The target was a bacterial DSBA-like thioredoxin domain-containing protein: MTTEGKTSKVKPQLRLTLFTDYICPFCYIGDLRLQQLRQEYDVLVNFRFIEIHPETPVQGTTVDTLNYSDEKWQDMMDGLMEKAEEEGVELAPVHQLANSHQALLLAEAVKKEGREIFYRLNQTLYEEYFVAGRNIGDVEVLKNIAEASGASDEVVNRAWTDPEVEYTLKMNMQMAVKAGVTGTPTFFIGQQHLTGAVSLTSLQQAAEITVS

The starting design was a 70-residue minibinder: RTHYDDVDFSKMTNEELRALLANADAFLDNVFKRGPPGVTDIMQVKYTPEQQAEIKRIFKEVIREVLRER

Backbone model:
Amino acid sequence: MTTEGKTSKVKPQLRLTLFTDYICPFCYIGDLRLQQLRQEYDVLVNFRFIEIHPETPVQGTTVDTLNYSDEKWQDMMDGLMEKAEEEGVELAPVHQLANSHQALLLAEAVKKEGREIFYRLNQTLYEEYFVAGRNIGDVEVLKNIAEASGASDEVVNRAWTDPEVEYTLKMNMQMAVKAGVTGTPTFFIGQQHLTGAVSLTSLQQAAEITVS
Amino acid sequence: RTHYDDVDFSKMTNEELRALLANADAFLDNVFKRGPPGVTDIMQVKYTPEQQAEIKRIFKEVIREVLRER
């Protein structure tokens, strides 16, 4: 949109709460679909980061440790890759499950840098993990992501040293418990909630009901 | 309304709600073990036993409240 400033369009504001984790591939798909929804709405997302697999070792693990047969896992990955292709993204083969704890702390802390830096970080975290195949549980990888996104060294250091950031993740998990969140992504949009492989159409329908 | 495994309490009869309330622990134990429909293990939140107990308490209280409003 090259000249939108001349014909400024006021998109309806849409507030939503999103329970999400960077290691969840359907959270990435949901994020891509949120980006499309922003073409229609001024979307204000309350990101409630939660650690859905706290049992994952700090160095990560292989997806073989999950309770899937090889066939079931491949069927799921095929479906995920098809959905990613619908969004114009080619995923790296998913053989590793990262520990997301440090990535979630980083994203939470970087919120204070403002939306522009935060959304760049958010997108880069997903891309580095799912497209580039990098270990987002690795602090050196995370430092590089934060630098590329424009986050200050001070904020990045505070992500992992300030107990208030850790406390926020704990509160997000308590909120997930109270809200009955059993899977990610979970969107709360008005009085509606959507979980899992959420389609753009479902997001649009929930948004229309909420803003009407 | 809290959404657990695509259950919409507002669309259930009182008899269905009472049956769900009576079987709430088993229903939620299955959700914690296998996830809701359409949610696979990689998408599932892995709650501690203490968190699961709190979810069960909240789930039952919400059902009781819906029944009281009718």

All structures and outcomes described here were computed rather than measured. The site consisted mostly of target loops. A binder loop running from Thr40 to Tyr47 lay across them, pairing its backbone with target Ile52, Thr182 and Thr184. The binder's second helix rested on target Val177 and Lys178, and its N-terminus reached target Gly180 and His193. Each round made one swap in the current lead, the best design up to that point.

Round 1 put methionine in place of Tyr47, which had packed against target Met173, Val177 and Val181 and hydrogen-bonded to the backbone of Ala176 and Val181. The prediction was that this swap, if tested, should come out behind the current lead. No reliable pose emerged, but methionine probably could not replace the ring and its hydroxyl.

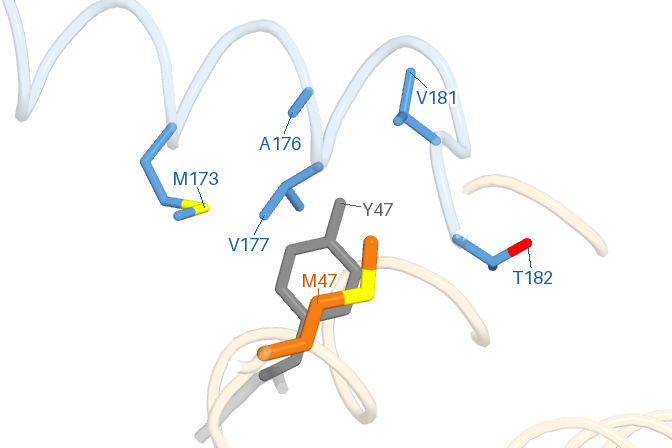
Methionine (orange) in place of binder Tyr47 (gray), laid onto the earlier pose, with target Met173, Ala176, Val177 and Val181 in blue. In every panel, a dashed line is a polar contact in that particular model; the text counts only contacts that most of the models share.

Round 2 put proline in place of Thr40, a loop residue resting on target Met76. The swap was a predicted loss for binding. The variant could not be placed with confidence; the loop may have needed threonine's shape or tolerated proline's rigidity poorly.

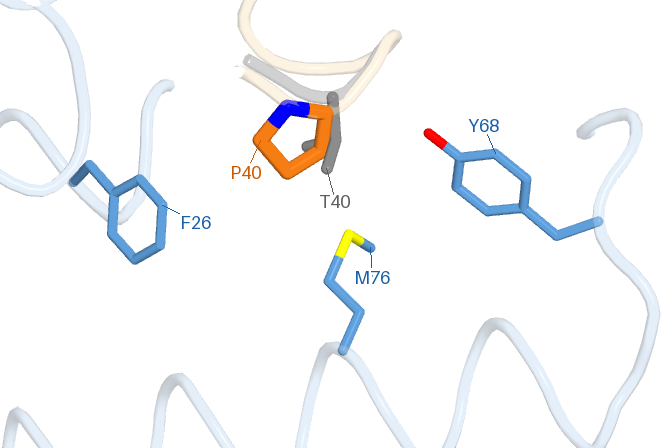
Proline in place of binder Thr40, with target Phe26, Tyr68 and Met76.

Round 3 tried glycine in place of Lys46, which had paired its backbone with target Ile52 and leaned on His53. With this swap, the complex was expected to form less readily. The pose was uncertain. Glycine can make the same backbone bond, so the cost may have come from a floppier loop or lost side-chain packing.

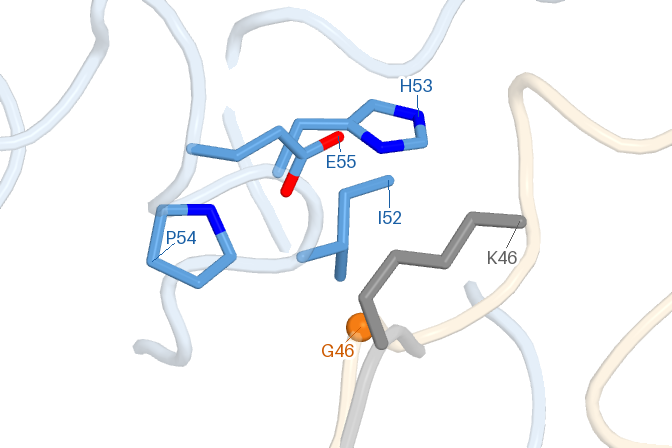
Glycine in place of binder Lys46, with target Ile52, His53, Pro54 and Glu55.

Round 4 put isoleucine in place of Tyr47, the ring lying against target Met173, Val177 and Val181. Modelled recognition of the target was far poorer than in the current lead. Again there was no dependable pose. Two hydrophobic replacements had now fallen short, suggesting that this patch called for a flat ring, a hydrogen-bonding hydroxyl, or both.

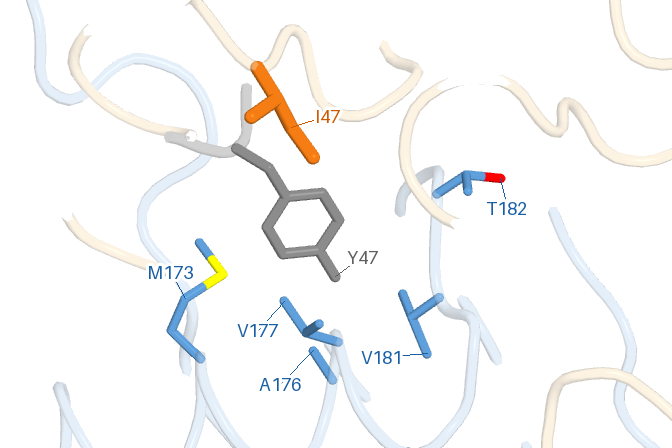
Isoleucine in place of binder Tyr47, with target Met173, Ala176, Val177 and Val181.

Round 5 put glycine in place of Asp41, which had packed against target Tyr68 and made backbone hydrogen bonds to His53 and Tyr68. The swap appeared highly beneficial to predicted binding, and the variant became the current lead. The pose shifted, and Gly41 paired its backbone with target Ala197. Binder Ile42 left target Pro25, His53 and Tyr68 for Thr184 and Thr195, while binder Asp6 gained a hydrogen bond to target Thr195. Glycine allows backbone angles that other residues disfavor, which probably let the loop settle differently.

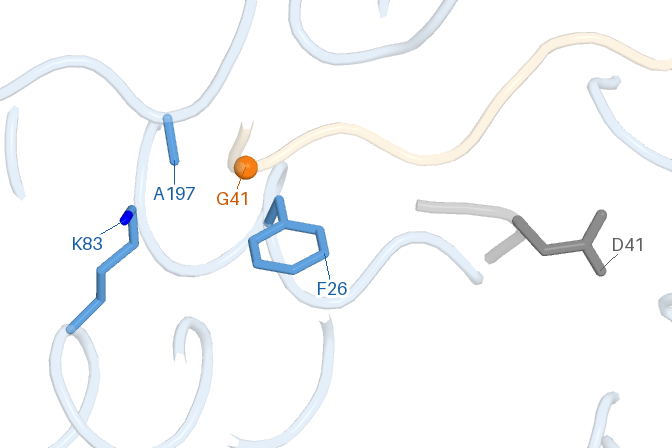
Glycine in place of binder Asp41, with the old binder laid onto the new pose beside target Phe26, Lys83 and Ala197.

Round 6 tried leucine in place of Val45, which had sat among target Ile52, Met173, Thr182 and Gly183, backbone-paired with Thr182. This was computed to be an affinity-reducing change. Leucine kept that pairing and reached target Ile50 and Val181, but binder Met43 and Lys46 lost contacts with target Ile52, and binder Gln44 lost its bond to target Tyr68. The longer side chain seemed to displace its neighbors.

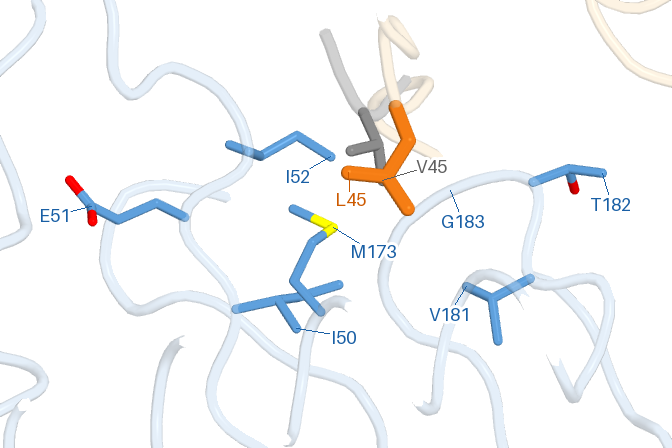
Leucine in place of binder Val45, with target Ile50, Ile52, Met173, Val181 and Thr182.

Round 7 put proline in place of Gln44, whose backbone had hydrogen-bonded to target Tyr68. If tested, the variant was expected to come out about level with the current lead, and it was not kept. Proline lost the bond and only grazed the target, suggesting that the bond was dispensable or that a stiffer loop made up for it.

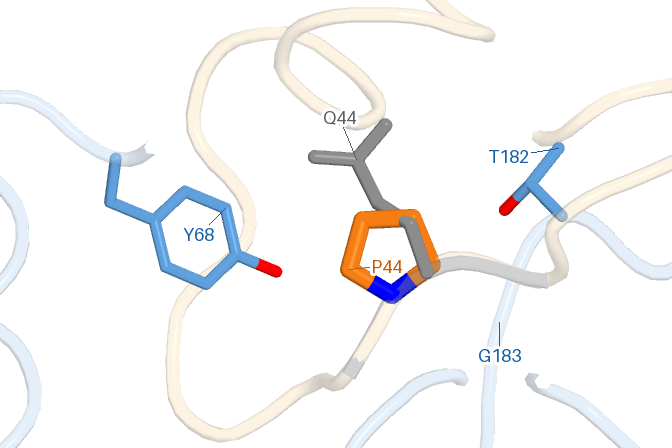
Proline in place of binder Gln44, with target Tyr68, Thr182 and Gly183.

Round 8 put tryptophan in place of Met43, which had nestled against target Cys24, Pro25, Ile52 and Leu66 and paired its backbone with Thr184. The swap was a large loss for predicted binding. No trustworthy pose was found; the bulky, rigid indole probably did not fit where flexible methionine had.

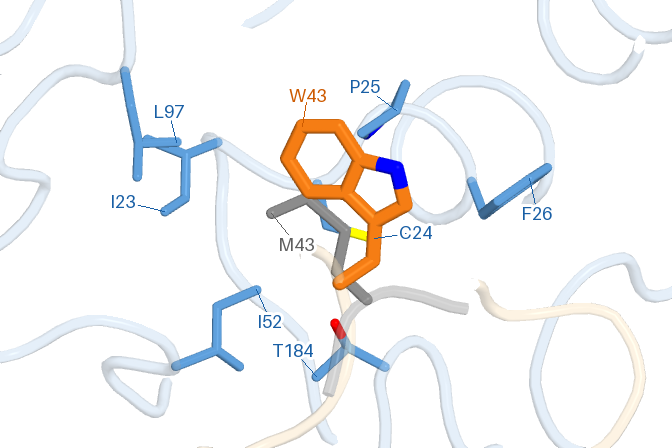
Tryptophan in place of binder Met43, with target Ile23, Cys24, Pro25, Ile52 and Thr184.

Round 9 tried valine in place of Ile42, which had lain against target Thr184 and Thr195. The complex was predicted to form less readily after this swap. Valine kept both contacts and added target Gly183, so the contacts did not explain the result.

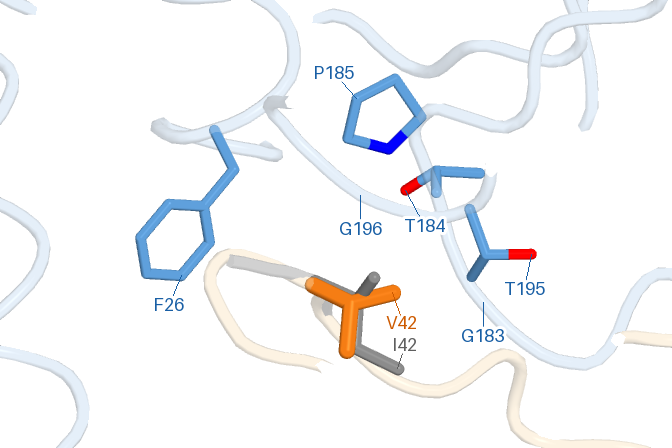
Valine in place of binder Ile42, with target Gly183, Thr184 and Thr195.

Round 10 put valine in place of Met43, the side chain among target Cys24, Pro25, Ile52 and Leu66. Computed recognition was poorer than in the current lead. Valine kept the backbone bond to target Thr184 and touched Phe26, but lost Pro25 and Leu66. Farther away, binder Tyr4 and Asp5 lost contacts, although His3 gained a hydrogen bond to target His193. Together with the tryptophan result, this suggested a space suited to a long, slender side chain.

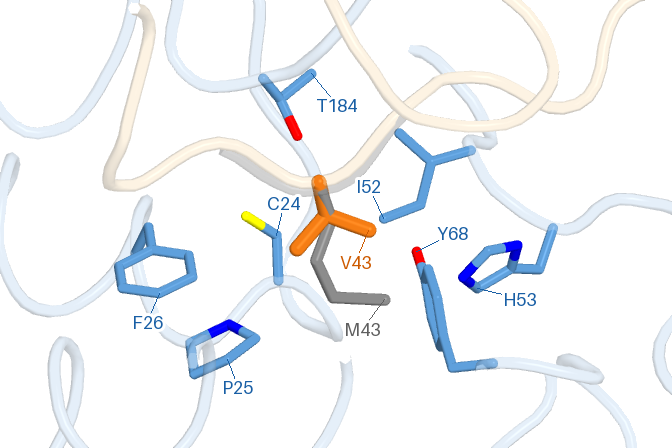
Valine in place of binder Met43, with target Cys24, Pro25, Phe26 and Ile52.

Round 11 put serine in place of Thr40, which in the shifted pose only brushed target Thr195, Gly196 and Ala197. The swap appeared detrimental to modelled binding. Serine also made only glancing contact. Binder Asp5 gained a hydrogen bond to target Thr182, while binder Tyr4 lost one to the backbone of target Val177. Since proline had also fared worse, threonine's branched side chain may have helped shape the loop.

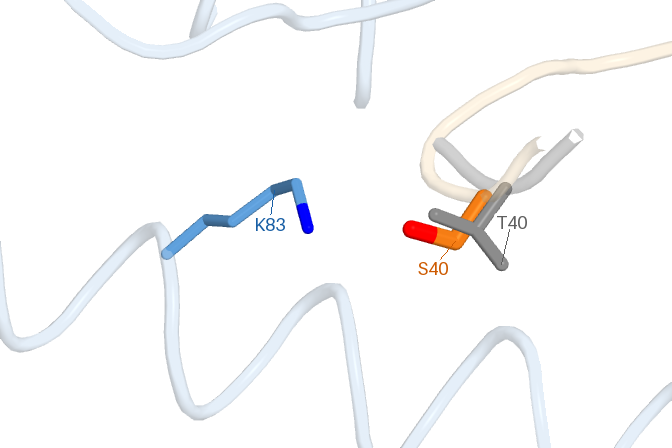
Serine in place of binder Thr40, with target Lys83.

Round 12 tried alanine in place of Asp5, an N-terminal loop residue that had rested on target Thr182. This was predicted to be a strongly affinity-enhancing change, and it joined Gly41 in the current lead. Ala5 paired its backbone with target Gly180, and binder His3 gained a hydrogen bond to target His193. A small, uncharged side chain probably let the backbone approach without the cost of stripping water from a carboxylate.

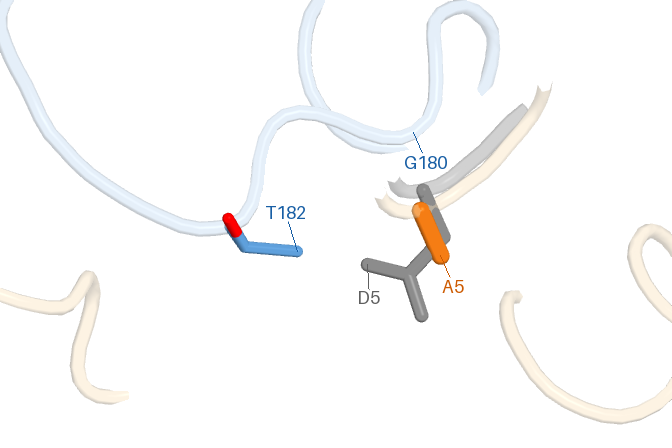
Alanine in place of binder Asp5, with target Gly180 and Thr182.

Round 13 put methionine in place of Gln44, which now packed against target Tyr68 as well as making a backbone bond to it. The prediction placed this variant roughly level with the current lead, which stayed unchanged. Methionine preserved both contacts, so, as with proline, glutamine's side-chain amide seemed unnecessary.

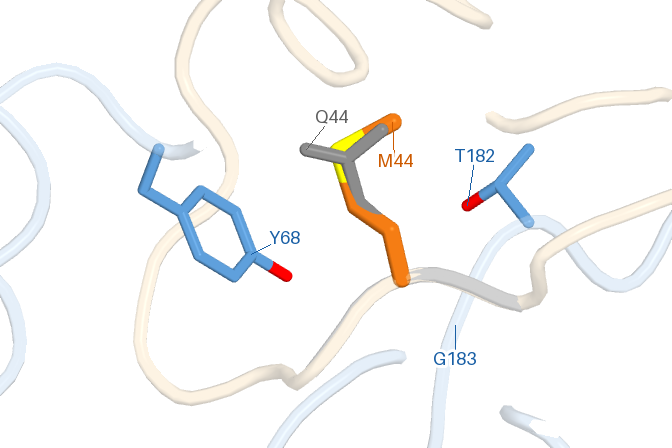
Methionine in place of binder Gln44, with target Tyr68, Thr182 and Gly183.

Round 14 put glycine in place of Lys33, a first-helix residue with no lasting target contact. The swap was computed to be about binding-neutral and was not carried forward. Glycine made no consistent contact either, which likely explained the indifference.

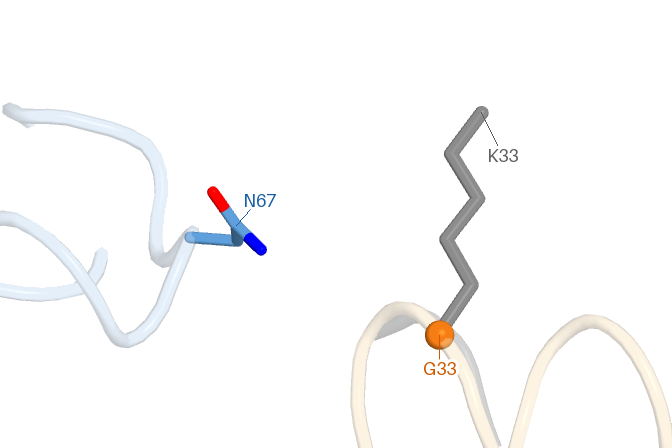
Glycine in place of binder Lys33, with target Asn67.

Round 15 tried arginine in place of Glu54, which had leaned on target Val177 from the second helix. The complex was expected to form about as readily, and the current lead stood. Arginine touched the same valine, suggesting that the contact relied on the side chain's carbon stem more than its charge.

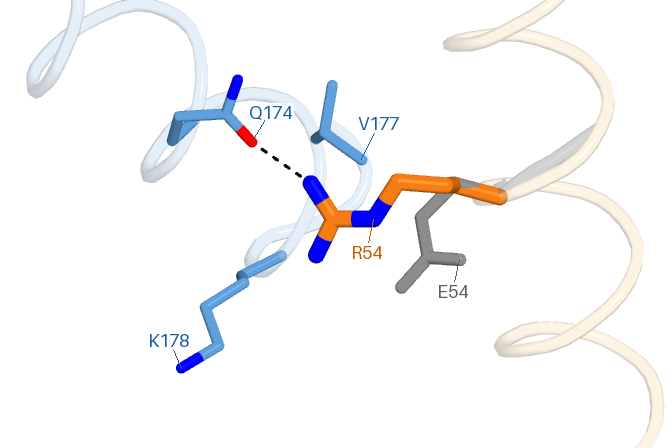
Arginine in place of binder Glu54, with target Gln174, Val177 and Lys178.

The best design overall carried glycine in place of Asp41 and alanine in place of Asp5. It ranked far above the start in predicted binding, with a confidently modelled interface.

Its sequence was: RTHYADVDFSKMTNEELRALLANADAFLDNVFKRGPPGVTGIMQVKYTPEQQAEIKRIFKEVIREVLRER

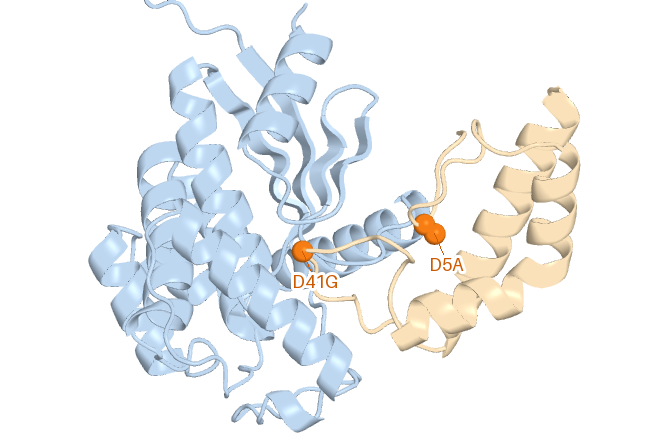
The whole final complex, with the target pale blue, the binder pale orange and the side chains that differ from the start as orange spheres.

The predictions favored a binder whose backbone hydrogen-bonded directly to the target's: Ala5, Gly41, Met43, Val45 and Lys46 paired with target Gly180, Ala197, Thr184, Thr182 and Ile52, respectively. Small, uncharged residues did much better than aspartate at binder positions 5 and 41. Along the main binding loop, the preferred side chains were threonine at 40, isoleucine at 42, slender methionine at 43, compact valine at 45 and tyrosine at 47, whose ring joined the second helix around target Val177. Binder positions 33, 44 and 54 tolerated the swaps tried. The predictions argued against proline or serine at 40, a shorter side chain at 42, a bulky or short branched one at 43, extra length at 45, glycine at 46 and a nonaromatic substitute at 47.